# Mutating a nanobody against a Helcococcus PTS EIIA protein

The target is a PTS EIIA type-2 domain-containing protein from Helcococcus.

Target sequence: MIKEIINENLVEVNINVKNREEAIRKGGELLEKNGFIEKSYVEAMIENLKENGAYIVLAPGIAFPHARPEYGAKKIGFSIITLENAIEFGNKTNDPVKLVVCISAVDHDTHLEAFAELVDIMADEEKLNNIMNAKNKNDILKNF

Starting nanobody, numbered sequentially along the chain: EVQLVESGGGLVQAGGSLRLSCVASGIDIEDAALAWYRQPPGNERDWVATIVEDKTLYADSVKGRFTVSRDNAKNTLYLQMNSLEPEDTATYYCWDFNRDIWGQGTLVTVSS

The two are predicted to dock like this:
């Protein structure tokens, strides 16, 4: 079950991006390429960022891009990318962002369990440091 | 129609306590990923706390002073704010992550 939601094909470590839109596109491409979302969902995540601003930066250094399922979510899951250099998403309190977690859910109930695990990991200082300092995909995945 | 309505704000002296409520309708709060945000005067909204299922996460500025909880029978999210400081002055909003819905906010003013 957890490997269907997150696996080595949905994780990239220390990638370079120019800005927040490119970060979301990279995370969305992992989901799209692996059959979790349609391209329209990627565009919806970017539009959500424009409309709601940096409120998707819910914790220090961490953004949670998402969109409503009707914009093209096909399977529950999320992608995780870490950035080589942290970037500004526009949240004065939580910027700069180094960890981007794009979330796909086919309805509002199914991703609660996955999101709860993410919150639990982020509340664990040691696990969060492991993810933030990851050198490879397994450094991230072993915390799940 | 899904709605979130905050209440419980007001004027309080530094060191005091307040409990904010966010009453949900049109959804079951038990099945929601919810957060508290605050907007200090003249500033943007800042994240305060998140609750999903039994898991909670807090901004460093409020850890140990604020507690998020919920009462599923009343379909209500709570924010208990203790040891309030003037910098906690803000309009407080609850937010549903999945549905991208905000309440209208409740003002908290902490006087020195």
């Amino acid at each position: 079950m957890i490997k269907e939601i997150i696996n080595e094909n949905l994780v990239e470590v220390n990638i370079n991006v120019k800005n927040r839109e490119e970060a979301i596109r990279k995370g969305g491409e992992l989901l799209e390429k692996n059959g979790f979302i349609e391209k329209s969902y990627v565009e919806a995540m970017i539009e959500n960022l424009k409309e709601n601003g940096a409120y998707i930066v819910l914790a220090p250094g961490i953004a949670f891009p998402h969109a409503r399922p009707e914009y093209g979510a096909k399977k529950i899951g999320f992608s995780i990318i870490t950035l080589e250099n942290a970037i500004e998403f526009g949240n004065k309190t939580n910027d700069p962002v180094k960890l981007v977690v794009c979330i796909s859910a086919v309805d509002h109930d199914t991703h609660l369990e996955a999101f709860a695990e993410l919150v639990d990991i982020m509340a664990d200082e040691e696990k969060l440091n492991n993810i933030m300092n990851a050198k490879n995909k397994n450094d991230i995945l072993k915390n799940f | 129609e899904v709605q979130l309505v905050e209440s419980g704000g007001g004027l309080v002296q530094a060191g005091g306590s307040l409990r904010l409520s966010c009453v949900a309708s049109g959804i079951d709060i038990e099945d929601a990923a919810l957060a508290w945000y605050r907007q200090p005067p003249g500033n943007e909204r800042d994240w305060v706390a998140t609750i999903v299922e039994d898991k909670t996460l807090y901004a460093d500025s409020v850890k140990g002073r604020f507690t998020v909880s919920r009462d599923n029978a009343k379909n209500t999210l709570y924010l208990q704010m203790n040891s309030l400081e003037p910098e906690d002055t803000a309009t407080y909003y609850c937010w549903d992550f999945n549905r991208d819905i905000w309440g209208q906010g409740t003002l908290v003013t902490v006087s020195s």

All structures and outcomes here are computed rather than measured, with each verdict on binding predicted from a score of the modelled interface.

## Step 1: E53L+R99Q

Q: What does E53L+R99Q do to the starting design, the first template?

A: The variant is superior by the score and becomes the template. In CDR2, E53 sits near the target's like-charged E113. Leucine keeps contact with target E113 and A116 and adds L112, plausibly trading repulsion for hydrophobic packing. In CDR3, Q99 gives up a backbone hydrogen bond to target R68 and contact with H108.

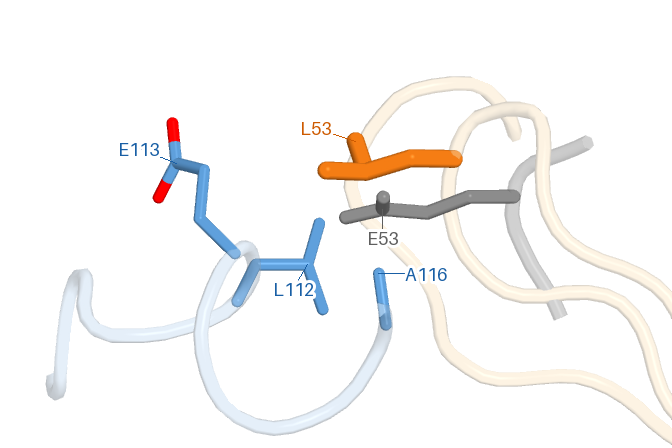
E53L beside target L112, E113 and A116, with the old side chain gray, the new one orange and target residues blue. Each close-up shows one of several predicted models, with close polar atoms joined by dashes; the description keeps to bonds found in a majority of the models.

## Step 2: A33G+T50H

Q: How does A33G+T50H compare with the template?

A: It is inferior by the score and is dropped. Glycine removes the CDR1 methyl group that rests against target F115. H50 reaches target L58 and F115, where threonine has no lasting contact, but its polar ring may be a poor substitute on this hydrophobic surface.

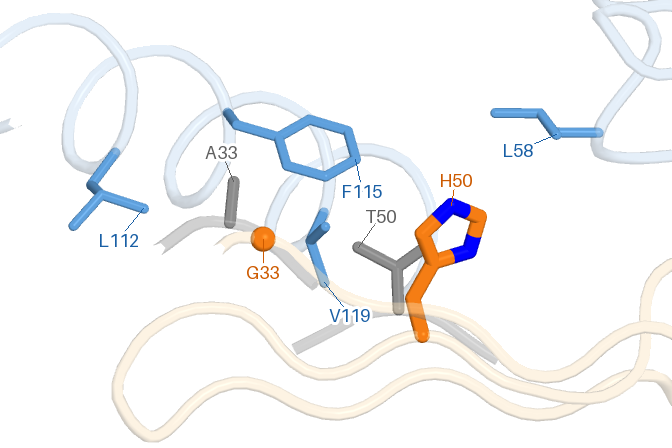
T50H and A33G with target L58, L112, F115 and V119.

## Step 3: E30F+L53F+F97V

Q: What comes of E30F+L53F+F97V?

A: By the score it is inferior, so the template stays. F30 makes no stable contact, and F53 meets the same residues as leucine. In CDR3, V97 keeps target F115 and gains L58 but loses H66 and I103, suggesting that valine is too short to replace the ring.

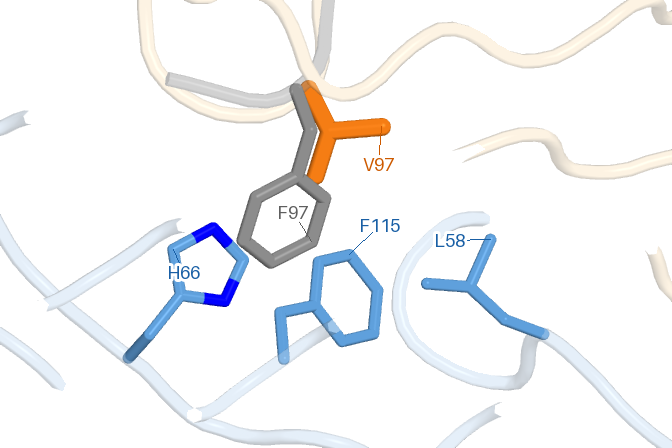
F97V with target L58, H66 and F115, the old binder overlaid on the new pose.

## Step 4: L53M+K55H+F97I

Q: How does L53M+K55H+F97I fare?

A: This combination is inferior by the score and is set aside. M53 loses target E113, and H55 replaces the salt bridge to target D120 with a hydrogen bond. I97 hydrogen-bonds to target H66 through its backbone but, like valine, trades packing against H66 and I103 for L58. The missing ring is again a suspect.

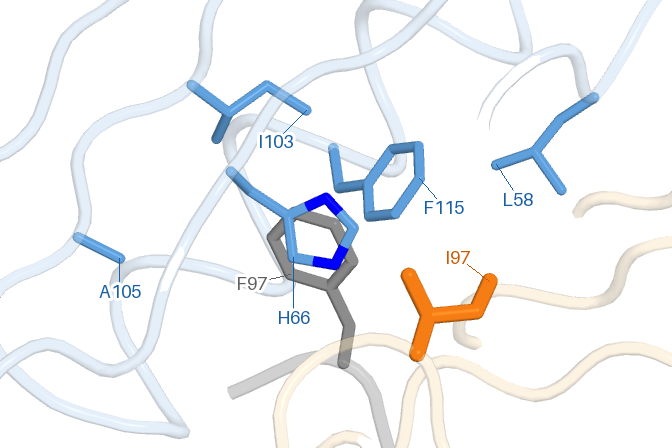
F97I among target L58, H66, I103, A105 and F115.

## Step 5: D31E+A32Y+V52F

Q: What is the effect of D31E+A32Y+V52F?

A: The result is far inferior by the score, and the template stands. E31 still only grazes target L112, Y32 gains a hydrogen bond to target H108, and F52 adds target V119. However, the binder's L53 loses its hold on target L112, E113 and A116, so the added bulk may push it off the helix.

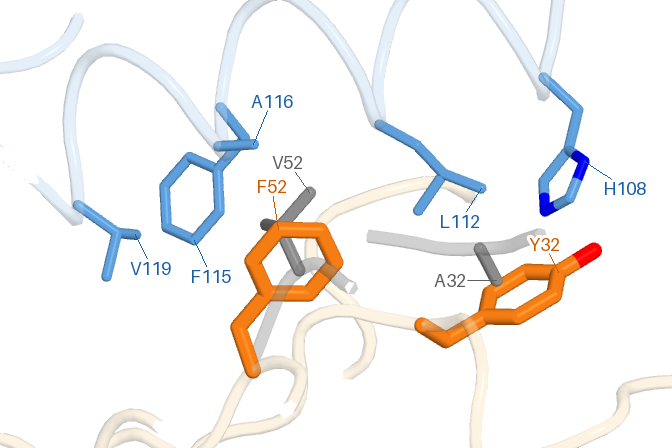
V52F and A32Y with target H108, L112, F115, A116 and V119.

## Step 6: K55S+Q99R

Q: Where does K55S+Q99R leave the design?

A: It is superior by the score, and both mutations carry forward. S55 gives up lysine's salt bridge but hydrogen-bonds to target D120 and the backbone of A116, as a short hydroxyl side chain can at close range. The restored R99 regains target R68 and H108 and forms a salt bridge with D109. Either mutation could account for the gain.

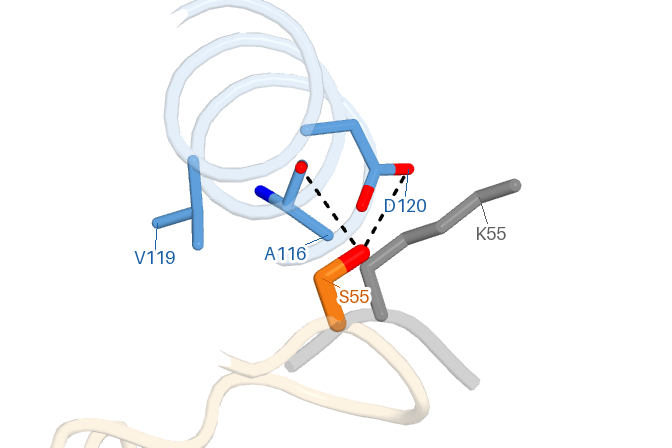
K55S beside target A116, V119 and D120.

## Step 7: S55I+F97T

Q: What happens with S55I+F97T?

A: The pair is far inferior by the score and is discarded. The binder cannot be placed reliably, so its new contacts are unknown. Isoleucine lacks the hydroxyl that bonds to target A116 and D120, and threonine lacks the ring that meets target H66, I103 and F115; both losses may matter.

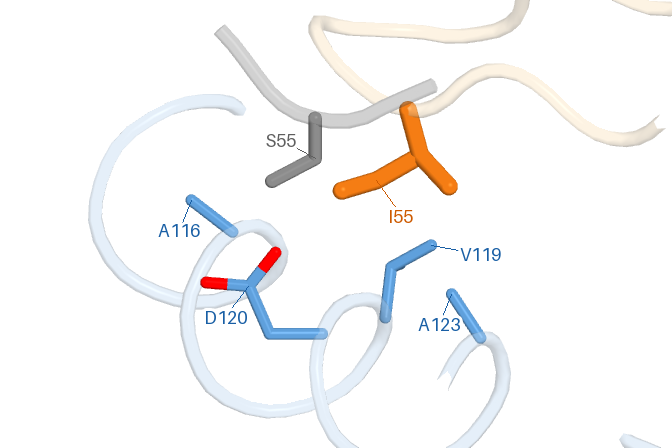
S55I with target A116, V119, D120 and A123.

## Step 8: D31S+L53N+L57F

Q: How does the design respond to D31S+L53N+L57F?

A: By the score it is far inferior, leaving the template unchanged. S31 removes a like charge near target D109, but polar N53 loses leucine's packing and only brushes target A116. F57 exchanges target M122 for V119, while the binder's S55 loses its contacts with target A116 and V119. CDR2 appears to be unseated.

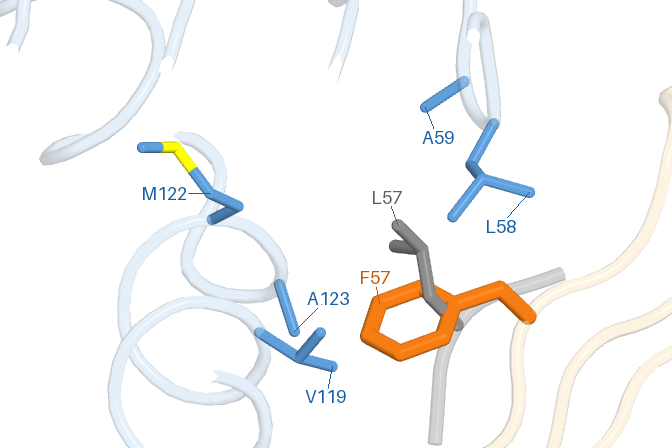
L57F with target L58, A59, V119, M122 and A123.

## Step 9: L57A+W95F+N98L

Q: What does L57A+W95F+N98L yield?

A: This variant is superior by the score and takes over as the template. L98 trades a hydrogen bond to the backbone of target H108 for hydrophobic contact with A105, L112 and F115, a plausible source of the gain. A57 largely withdraws from target M122, which the binder's W47 now reaches. F95 keeps target Y55 but loses H66, which hydrogen-bonds to the binder's D100.

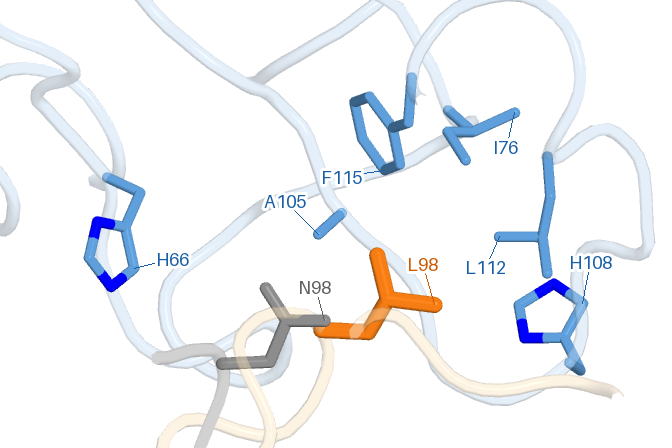
N98L among target H66, I76, A105, H108, L112 and F115.

## Step 10: D31E+A33I

Q: How does D31E+A33I compare?

A: It is about level by the score and is not adopted. E31 stays at the fringe, near target T110 and L112. I33 reaches target F115, which alanine no longer contacts in this template, yet the pair shows no net benefit.

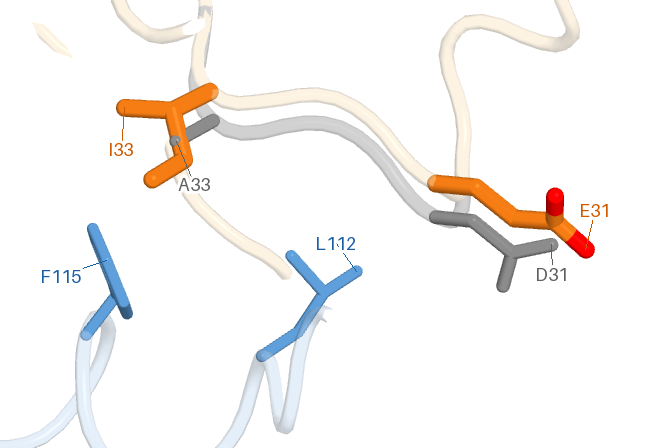
D31E and A33I with target L112 and F115.

## Step 11: D28I+A33I+F95W

Q: What follows from D28I+A33I+F95W?

A: The set is superior by the score and forms the new template. I33 lies against target L112 and F115, and the larger ring of W95 again spans target Y55 and H66, although the binder's D100 loses its bond to H66. Position 28 has no lasting contact before or after, so contacts do not explain any part it plays. No single mutation can take the credit.

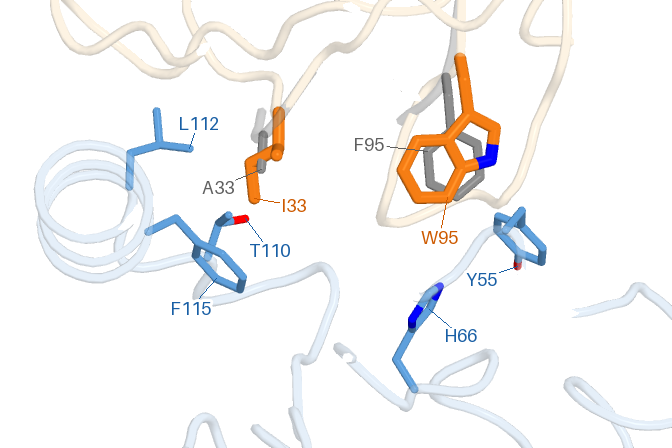
F95W and A33I with target Y55, H66, T110, L112 and F115.

## Step 12: I33Y+L53F+D100M

Q: How does I33Y+L53F+D100M turn out?

A: It is far inferior by the score and is rejected. No dependable model of the complex emerges. In the template, I33 and L53 both lean on target L112, so aromatic rings at both positions may crowd it. D100 only skims target N48 and Y55, leaving methionine's role unclear.

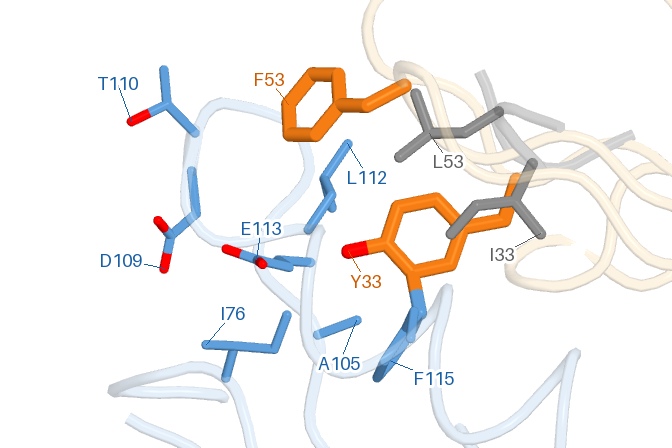
I33Y and L53F with target I76, A105, D109, T110, L112, E113 and F115.

## Step 13: T56V+A57V

Q: What does T56V+A57V do?

A: The pair is inferior by the score, so the template holds. V56 remains peripheral. V57 fits more closely against target V119, M122 and A123, while the binder's W47 loses M122. The two may compete for that residue, but the binder's F97 also gains contacts, so the contacts do not clearly explain the decline.

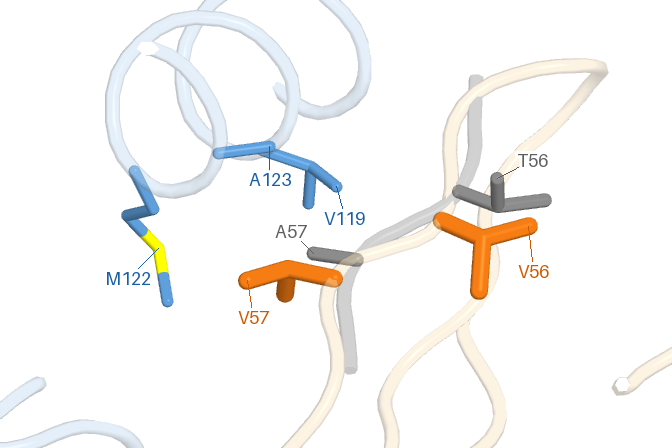
A57V and T56V beside target V119, M122 and A123.

## Step 14: F97G+R99Q

Q: What is the outcome of F97G+R99Q?

A: By the score this variant is far inferior, and it is not kept. G97 loses the packing against target H66, I103 and F115, whereas position 99 only grazes target R68 with either residue. Removing the ring, and perhaps loosening the loop with glycine, is the likelier cause.

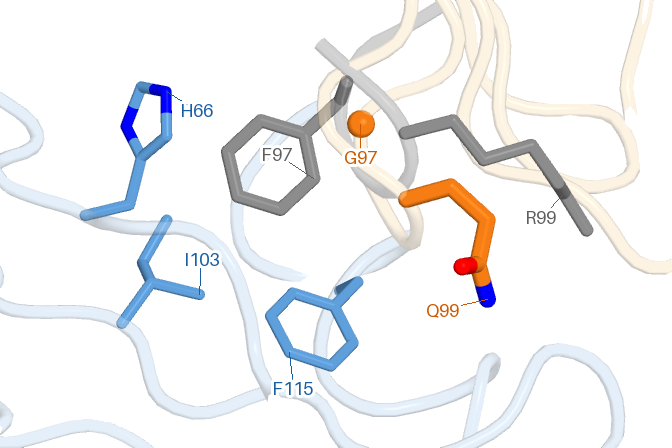
F97G and R99Q with target H66, I103 and F115.

## Step 15: V52D+T56L+D100L

Q: Where does V52D+T56L+D100L stand against the template?

A: It is far inferior by the score, and the template remains. The binder's placement is too uncertain to read contacts from. In the template, T56 and D100 are marginal, but V52 nestles among target L112, F115, A116 and V119, where burying a charged aspartate is probably costly.

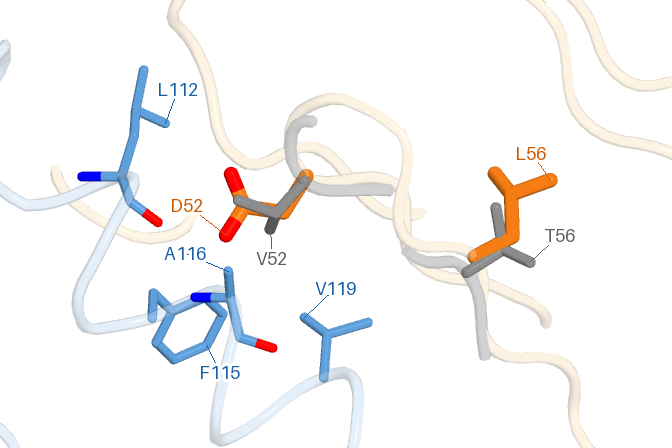
V52D and T56L with target L112, F115, A116 and V119.

## The resulting design

The overall best is the template from step 11, which differs from the start by D28I+A33I+E53L+K55S+L57A+N98L. It is far superior to the start by the score, and its interface is predicted with confidence.

Final sequence: EVQLVESGGGLVQAGGSLRLSCVASGIIIEDAILAWYRQPPGNERDWVATIVLDSTAYADSVKGRFTVSRDNAKNTLYLQMNSLEPEDTATYYCWDFLRDIWGQGTLVTVSS

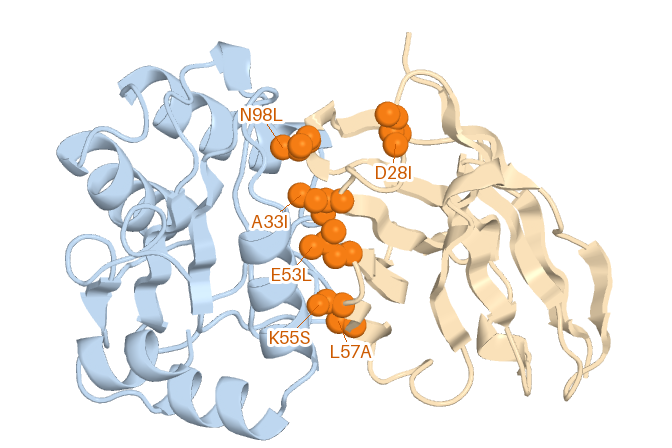
The whole final complex, with the target pale blue, the binder pale orange and side chains that differ from the start as orange spheres.

## What this target wants from a binder

The predictions favor medium-sized aliphatic side chains against the target helix bearing L112, F115, A116 and V119, supplied by the binder's I33, V52 and L53. Beside them, they favor serine at 55, bonding to target A116 and D120, and a small alanine at 57.

Aromatic residues carry most of the remaining modelled interface. The binder's F97 covers target H66, I103 and F115; its Y37, W95 and W102 gather around target Y55; and its W47 meets target L58 and M122. The binder's L98 adds hydrophobic contact with target A105.

The predictions disfavor variants that shrink F97, put a charge or a ring at 52, place asparagine or a ring at 53, or use glycine or tyrosine at 33. Because these mutations always come with others, each preference is an inference. Together they suggest that matching side-chain size to the site matters more than simply adding contacts.